Scientist: The target is a DUF4325 domain-containing protein from Gammaproteobacteria: MSIIINVGEEFYPRPAGRFYTDGSHSGQRFREEILVPAISQLGTNDKLIVDFSTVTMAGSSFLEESFGGLIRKRKITKEHLLNILEIITKRKIIKERVYEYINDAKPD

The starting binder is a nanobody, numbered sequentially along its chain: DVQLVESGGGLVQPGGSLRLSCAASESISGINVLAWYRQGPGEQRELVAVIFKGGSPFYADSVKGRFTISRDNAKNMVYLLMSNLRPEDTAVYYCNRPGSGPWGQGTQVTVSS

Structure prediction before any mutation:
Amino acid sequence: MSIIINVGEEFYPRPAGRFYTDGSHSGQRFREEILVPAISQLGTNDKLIVDFSTVTMAGSSFLEESFGGLIRKRKITKEHLLNILEIITKRKIIKERVYEYINDAKPD
Amino acid sequence: DVQLVESGGGLVQPGGSLRLSCAASESISGINVLAWYRQGPGEQRELVAVIFKGGSPFYADSVKGRFTISRDNAKNMVYLLMSNLRPEDTAVYYCNRPGSGPWGQGTQVTVSS
Repeated sequence: MSIIINVGEEFYPRPAGRFYTDGSHSGQRFREEILVPAISQLGTNDKLIVDFSTVTMAGSSFLEESFGGLIRKRKITKEHLLNILEIITKRKIIKERVYEYINDAKPD
Repeated sequence: DVQLVESGGGLVQPGGSLRLSCAASESISGINVLAWYRQGPGEQRELVAVIFKGGSPFYADSVKGRFTISRDNAKNMVYLLMSNLRPEDTAVYYCNRPGSGPWGQGTQVTVSS
């Protein structure tokens, strides 16, 4: 079953920071506590829909650690992630950065 | 804000079982993600299990196969059934929503012979 995550309502409207030590709404926390569990629930042909429409700003470190970190730290392949991920946003730059960070990330 | 109150902790022997409960102050049927966490002595709080509104659960590797998370939306409860307990499972256990700031008091689980 496809999963929809409304970032602003279900996590925080202004996510920022990279690691747990940077604050309560960091990319590491979003990745580990929401994205990884959500990806694990997807079946064949399911989508992970991450909806930023209620987010007023999202920090670059938050976005890179959340999405690039799936590849770097959680060993999700770039091909798999790109096949399942859909980004909803009112701000084109968020979507562009997410895909840039995914494309640039390399496994640690 | 929904308040989540943990209970059911106690002292058990290795190999034993225990069921933790998490009571919500209001309906959880609309809450997409609920989770259990734990914090051992001198340790940082860590994720134990996640449960989505209508989906399968997710488990940390250290507890996979031994713990079962469940939710009862009608009773506004989240549960953690812990089986085959080990001394390293000793911790204060917390129930919360990922990304939420406030933490409850937690419930102490001690696994000791």

Where does it sit?

Colleague: It covers the target's helical stretch from E33 to Q41, along with nearby I3, E10 and H25, using all three CDRs plus framework residues Y37 and L47. Every structure and outcome here is computed, not measured.

Scientist: Take R97G in CDR3, where the arginine only grazes target E9.

Colleague: That is a large predicted loss, with no reliable pose. So faint a contact doesn't explain it; glycine may leave the loop too flexible.

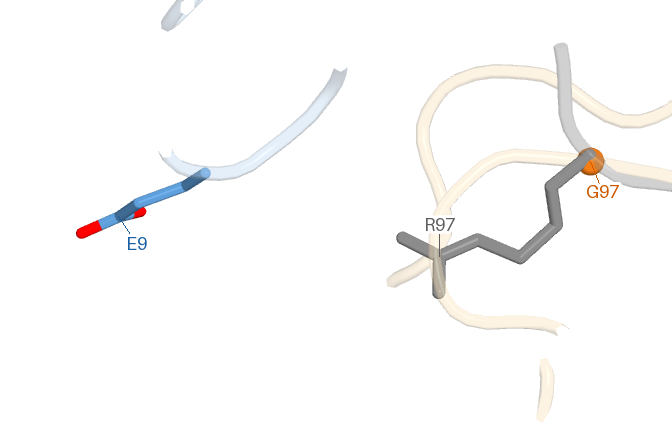
R97G laid onto the earlier pose near target E9, with the old side chain gray, the new one orange and target residues blue. The close-ups each come from a single predicted structure, whose polar contacts are dashed; only those that persist from model to model count as bonds in the text.

Scientist: What about G99D in CDR3? The glycine's backbone hydrogen-bonds to target H25.

Colleague: It ranks far lower, and its placement is uncertain. Aspartate may be too bulky or too charged beside target E10 and F11.

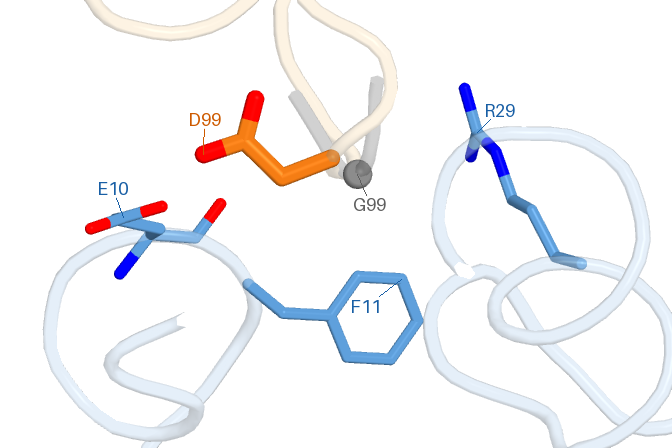
G99D laid onto the earlier pose, with target E10, F11 and R29.

Scientist: In CDR1, N32 hydrogen-bonds to target E10. How does N32H fare?

Colleague: Predicted binding is sharply reduced, and no clear pose emerges. A ring probably can't reproduce the small amide's bonding geometry.

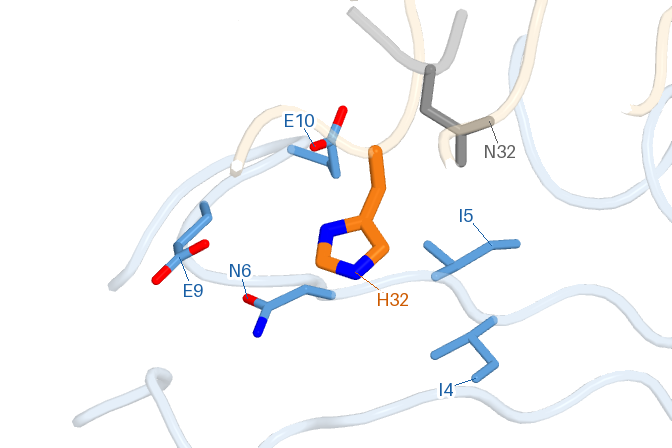
N32H with target I4, I5, N6, E9 and E10.

Scientist: And F52L in CDR2? The phenylalanine rests against target I3, P37, A38 and Q41.

Colleague: The swap is predicted to diminish binding greatly, leaving the pose in doubt. Leucine is hydrophobic too, but likely covers less of this patch than a flat ring.

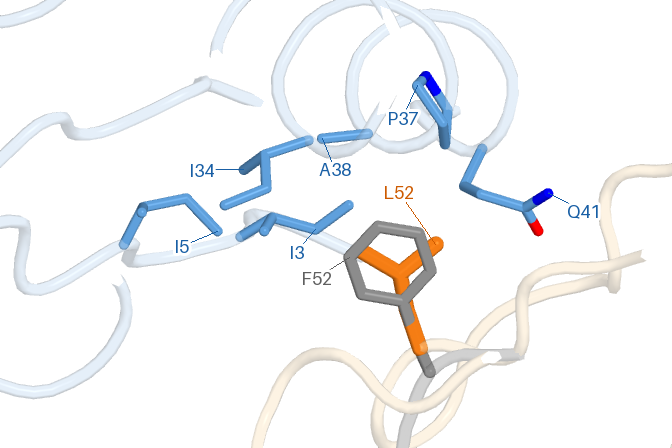
F52L with target I3, I5, I34, P37, A38 and Q41.

Scientist: G55 in CDR2 just brushes target Q41. What does G55D do?

Colleague: It brings a heavy predicted loss and no dependable pose. The contacts offer little explanation, though the turn may need glycine's backbone freedom.

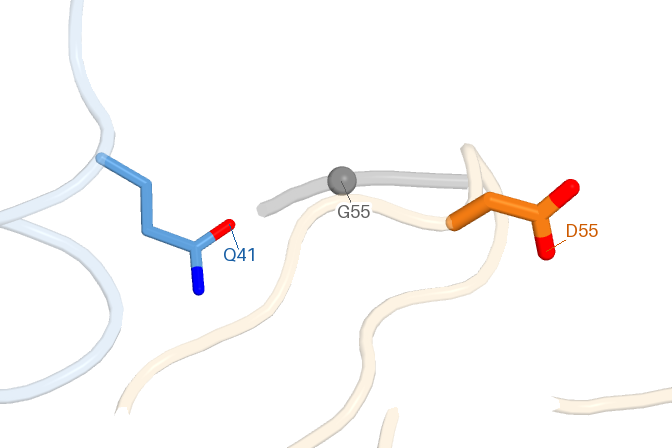
G55D with target Q41.

Scientist: How about V33I in CDR1? The valine makes no consistent contact with the target.

Colleague: This design is predicted to bind more tightly and becomes the best design so far. The isoleucine meets target I34, so its extra carbon seems to close a hydrophobic gap.

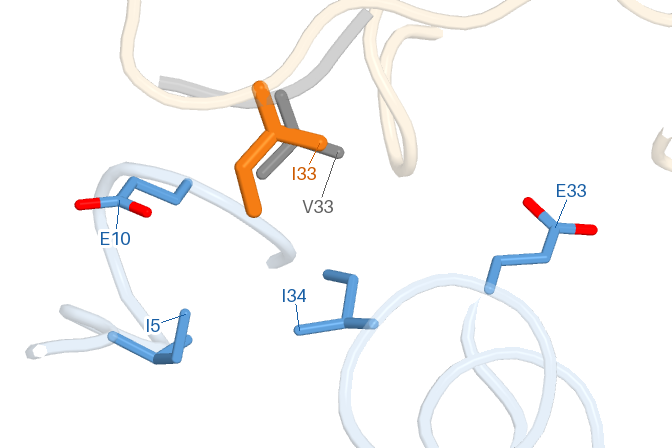
V33I with target I5, E10, E33 and I34.

Scientist: With I33 in the binder, G99 lies only loosely against target F11, H25 and R29. What happens with G99P?

Colleague: It ranks much lower. Proline presses against all of those, but binder P98 loses its contact with target I34. Consecutive prolines may lock the loop into a poorer shape.

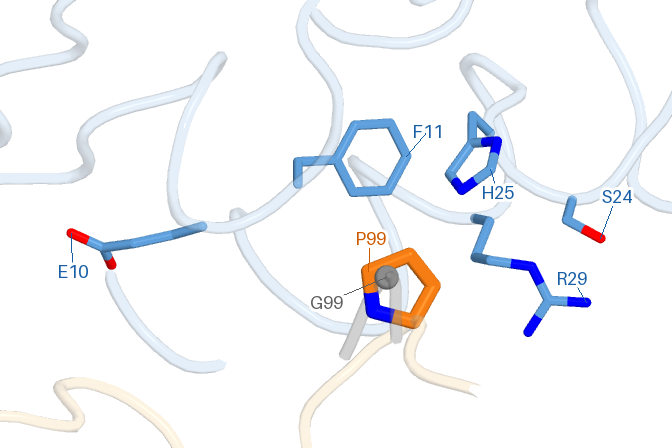
G99P with target E10, F11, S24, H25 and R29.

Scientist: S56 in CDR2 now leans on target Q41. What of S56E?

Colleague: Predicted binding is reduced. Glutamate keeps that contact and adds a backbone hydrogen bond to Q41, so the contacts don't account for the loss.

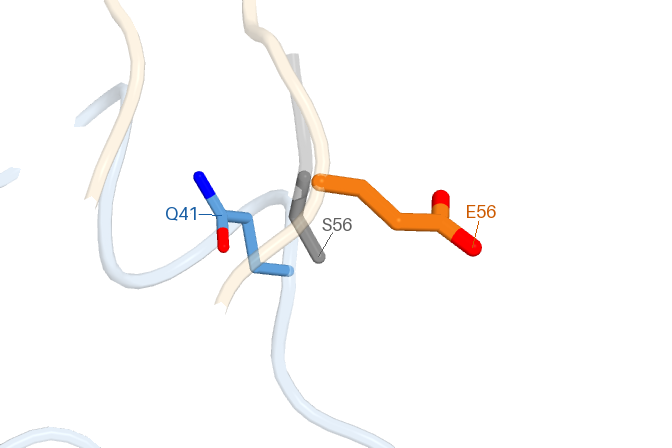
S56E with target Q41.

Scientist: And S56D, replacing the same serine beside target Q41?

Colleague: That is also a predicted loss, although aspartate still touches Q41. Both acids suggest that negative charge or added bulk is unwelcome here.

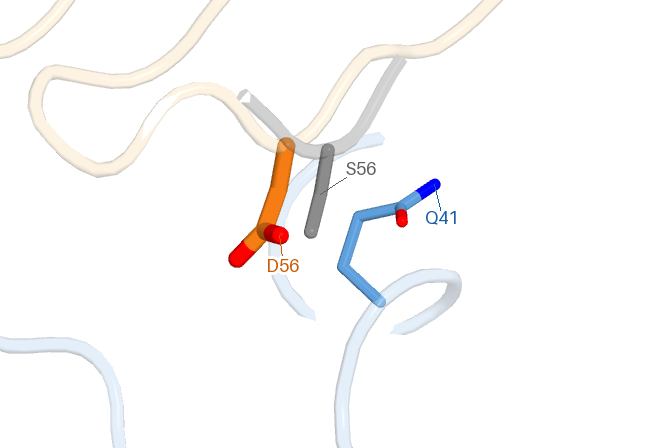
S56D with target Q41.

Scientist: V50 in CDR2 sits against target P37. How does V50L do?

Colleague: It is predicted to bind far more weakly, with no settled pose. The fit against P37 may already be too snug for a longer side chain.

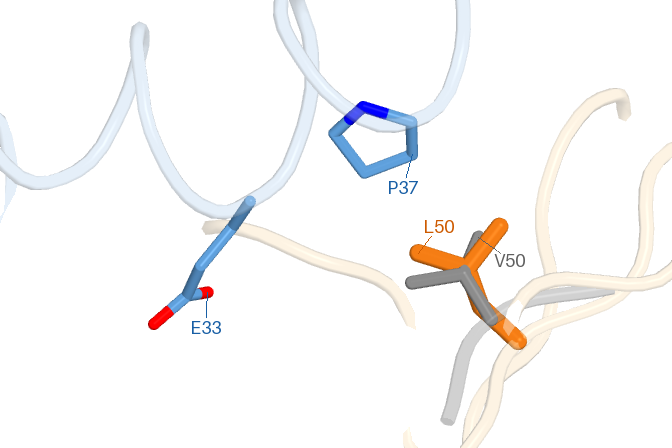
V50L with target E33 and P37.

Scientist: What about I33A, where the binder's isoleucine contacts target I34?

Colleague: The design ranks far lower and can't be placed reliably. Isoleucine beats both valine and alanine, which suggests this position needs hydrophobic reach.

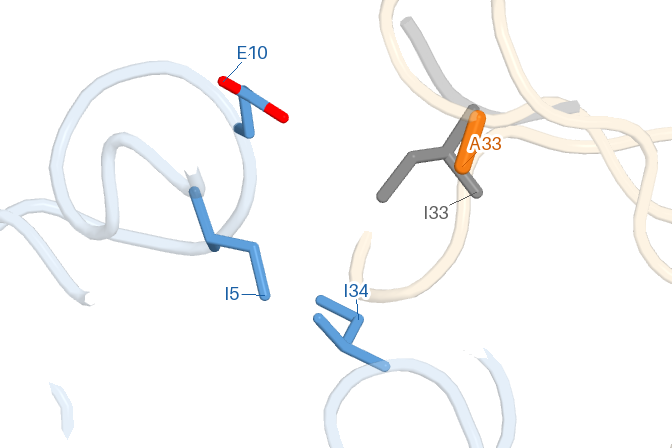
I33A with target I5, E10 and I34.

Scientist: Binder N32 now hydrogen-bonds to both target E10 and the backbone of target I4. What does N32W give?

Colleague: A steep predicted loss, with the pose unresolved. Tryptophan is probably too large, and it lacks the amide's paired donor and acceptor.

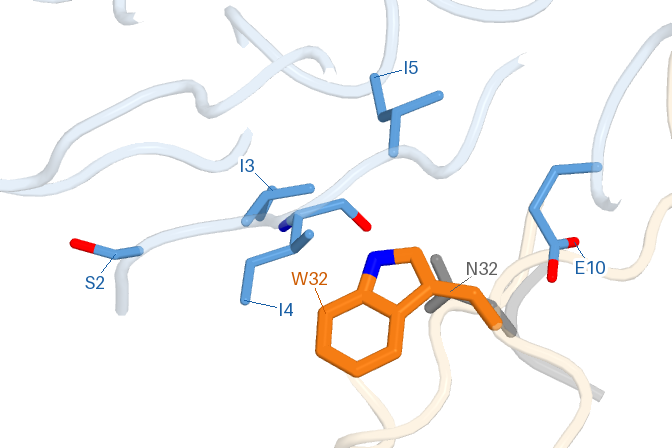
N32W with target S2, I3, I4, I5 and E10.

Scientist: Consider G99A. The binder's glycine still only skims target F11, H25 and R29.

Colleague: It is predicted to boost binding, so the best design so far now carries V33I/G99A. Alanine nestles against F11 and hydrogen-bonds to H25 through its backbone, while binder S56 regains a backbone bond to target Q41. A methyl group seems to fill the space without aspartate's charge or proline's constraint.

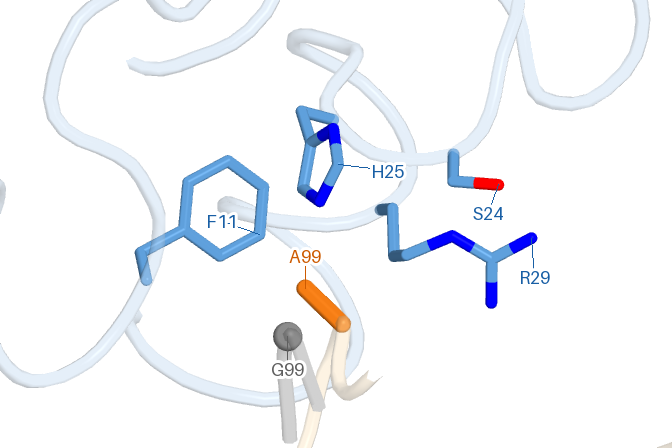
G99A with target F11, S24, H25 and R29.

Scientist: G54 in CDR2 has only a glancing contact with target M1. And G54Q?

Colleague: Predicted binding is essentially unchanged, so glycine stays. Glutamine does lie against M1, but contact with a probably mobile chain end may be worth little.

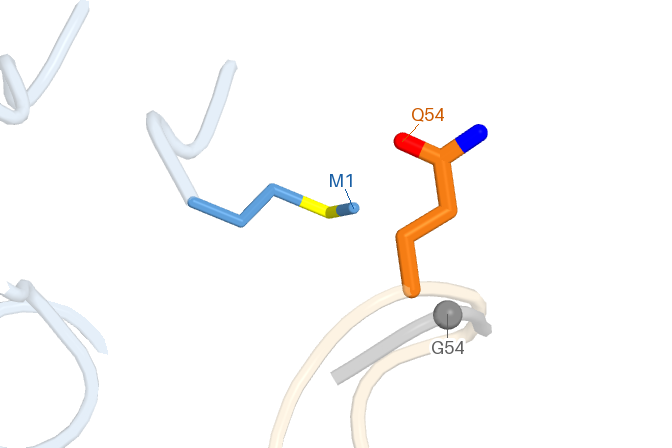
G54Q with target M1.

Scientist: How does N32H fare in this background? The binder's asparagine rests on target E10 and hydrogen-bonds to it and to the I4 backbone.

Colleague: Again it ranks far lower, without a trustworthy pose. The gains elsewhere apparently can't make up for losing the amide.

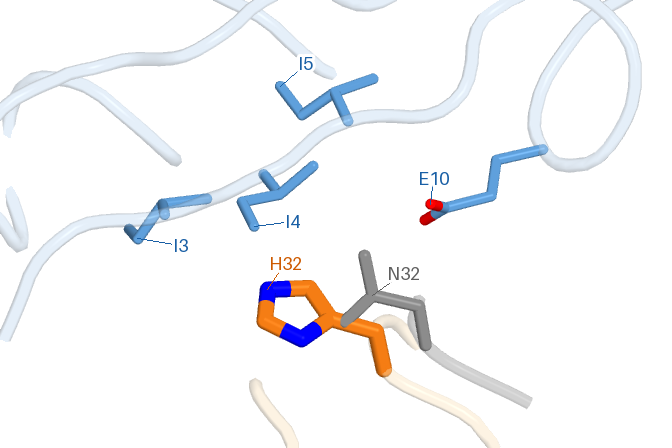
N32H with target I3, I4, I5 and E10.

Scientist: And R97K, with the binder's arginine still just grazing target E9?

Colleague: It ranks about level, and arginine stays. Lysine has no lasting target contact, and binder S56 loses its backbone bond to target Q41. Given the glycine result, a long or positive side chain may matter more for supporting CDR3 than for touching the target.

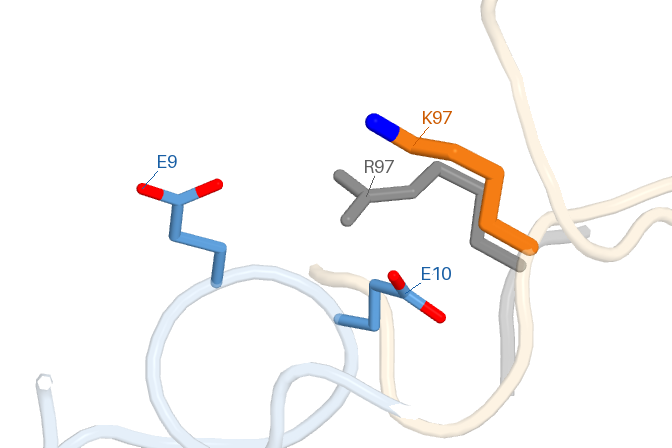
R97K with target E9 and E10.

Scientist: What about S56G? The binder's serine has that backbone hydrogen bond to target Q41.

Colleague: Predicted binding is improved, and the swap is kept. Yet glycine hardly reaches Q41, and binder F58 loses contact with target S40, so the contacts don't explain the gain. Since both acids rank below serine, this loop may prefer a small, flexible residue.

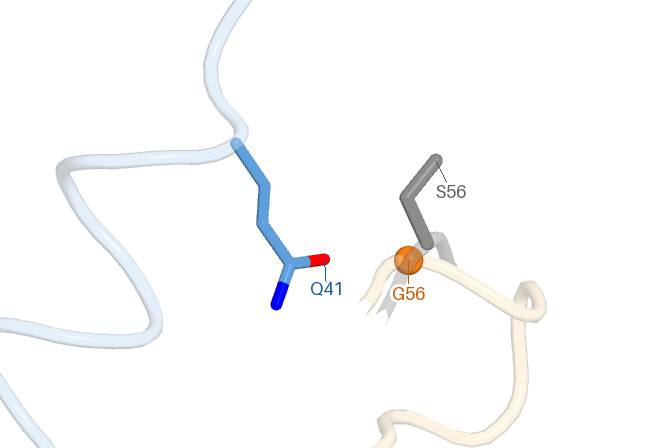
S56G with target Q41.

Scientist: Which design is best overall?

Colleague: V33I/S56G/G99A, which ranks far higher than the start and has a confidently predicted interface: DVQLVESGGGLVQPGGSLRLSCAASESISGINILAWYRQGPGEQRELVAVIFKGGGPFYADSVKGRFTISRDNAKNMVYLLMSNLRPEDTAVYYCNRPASGPWGQGTQVTVSS

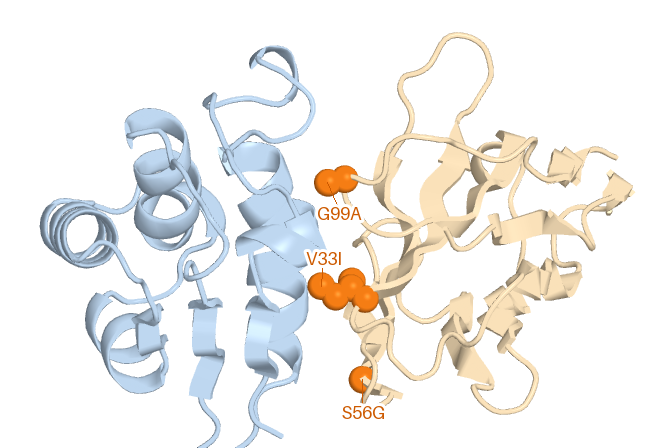
The final complex, with the target pale blue, the binder pale orange and side chains that differ from the start as orange spheres.

Scientist: So what does this target want from a binder?

Colleague: The predictions favor closely fitted hydrophobic side chains along its helix: isoleucine at binder position 33 against target I34, valine at 50 against target P37, and phenylalanine at 52 across target I3, P37, A38 and Q41. Beside these, they favor asparagine at 32, bonding to target E10 and the I4 backbone, and alanine at 99, against target F11 and H25. Binder Y37 and L47 also meet target E33, F58 meets V36 and P37, and P98 meets I34, though none of these is tested by a swap.

At the binder's margins, the predictions favor glycine at 55 and 56, and arginine or lysine at 97. They argue against rings at 32, a shorter side chain at 33, leucine at 50 or 52, acids at 55, 56 or 99, glycine at 97 and proline at 99. An extra contact alone does not guarantee a predicted gain.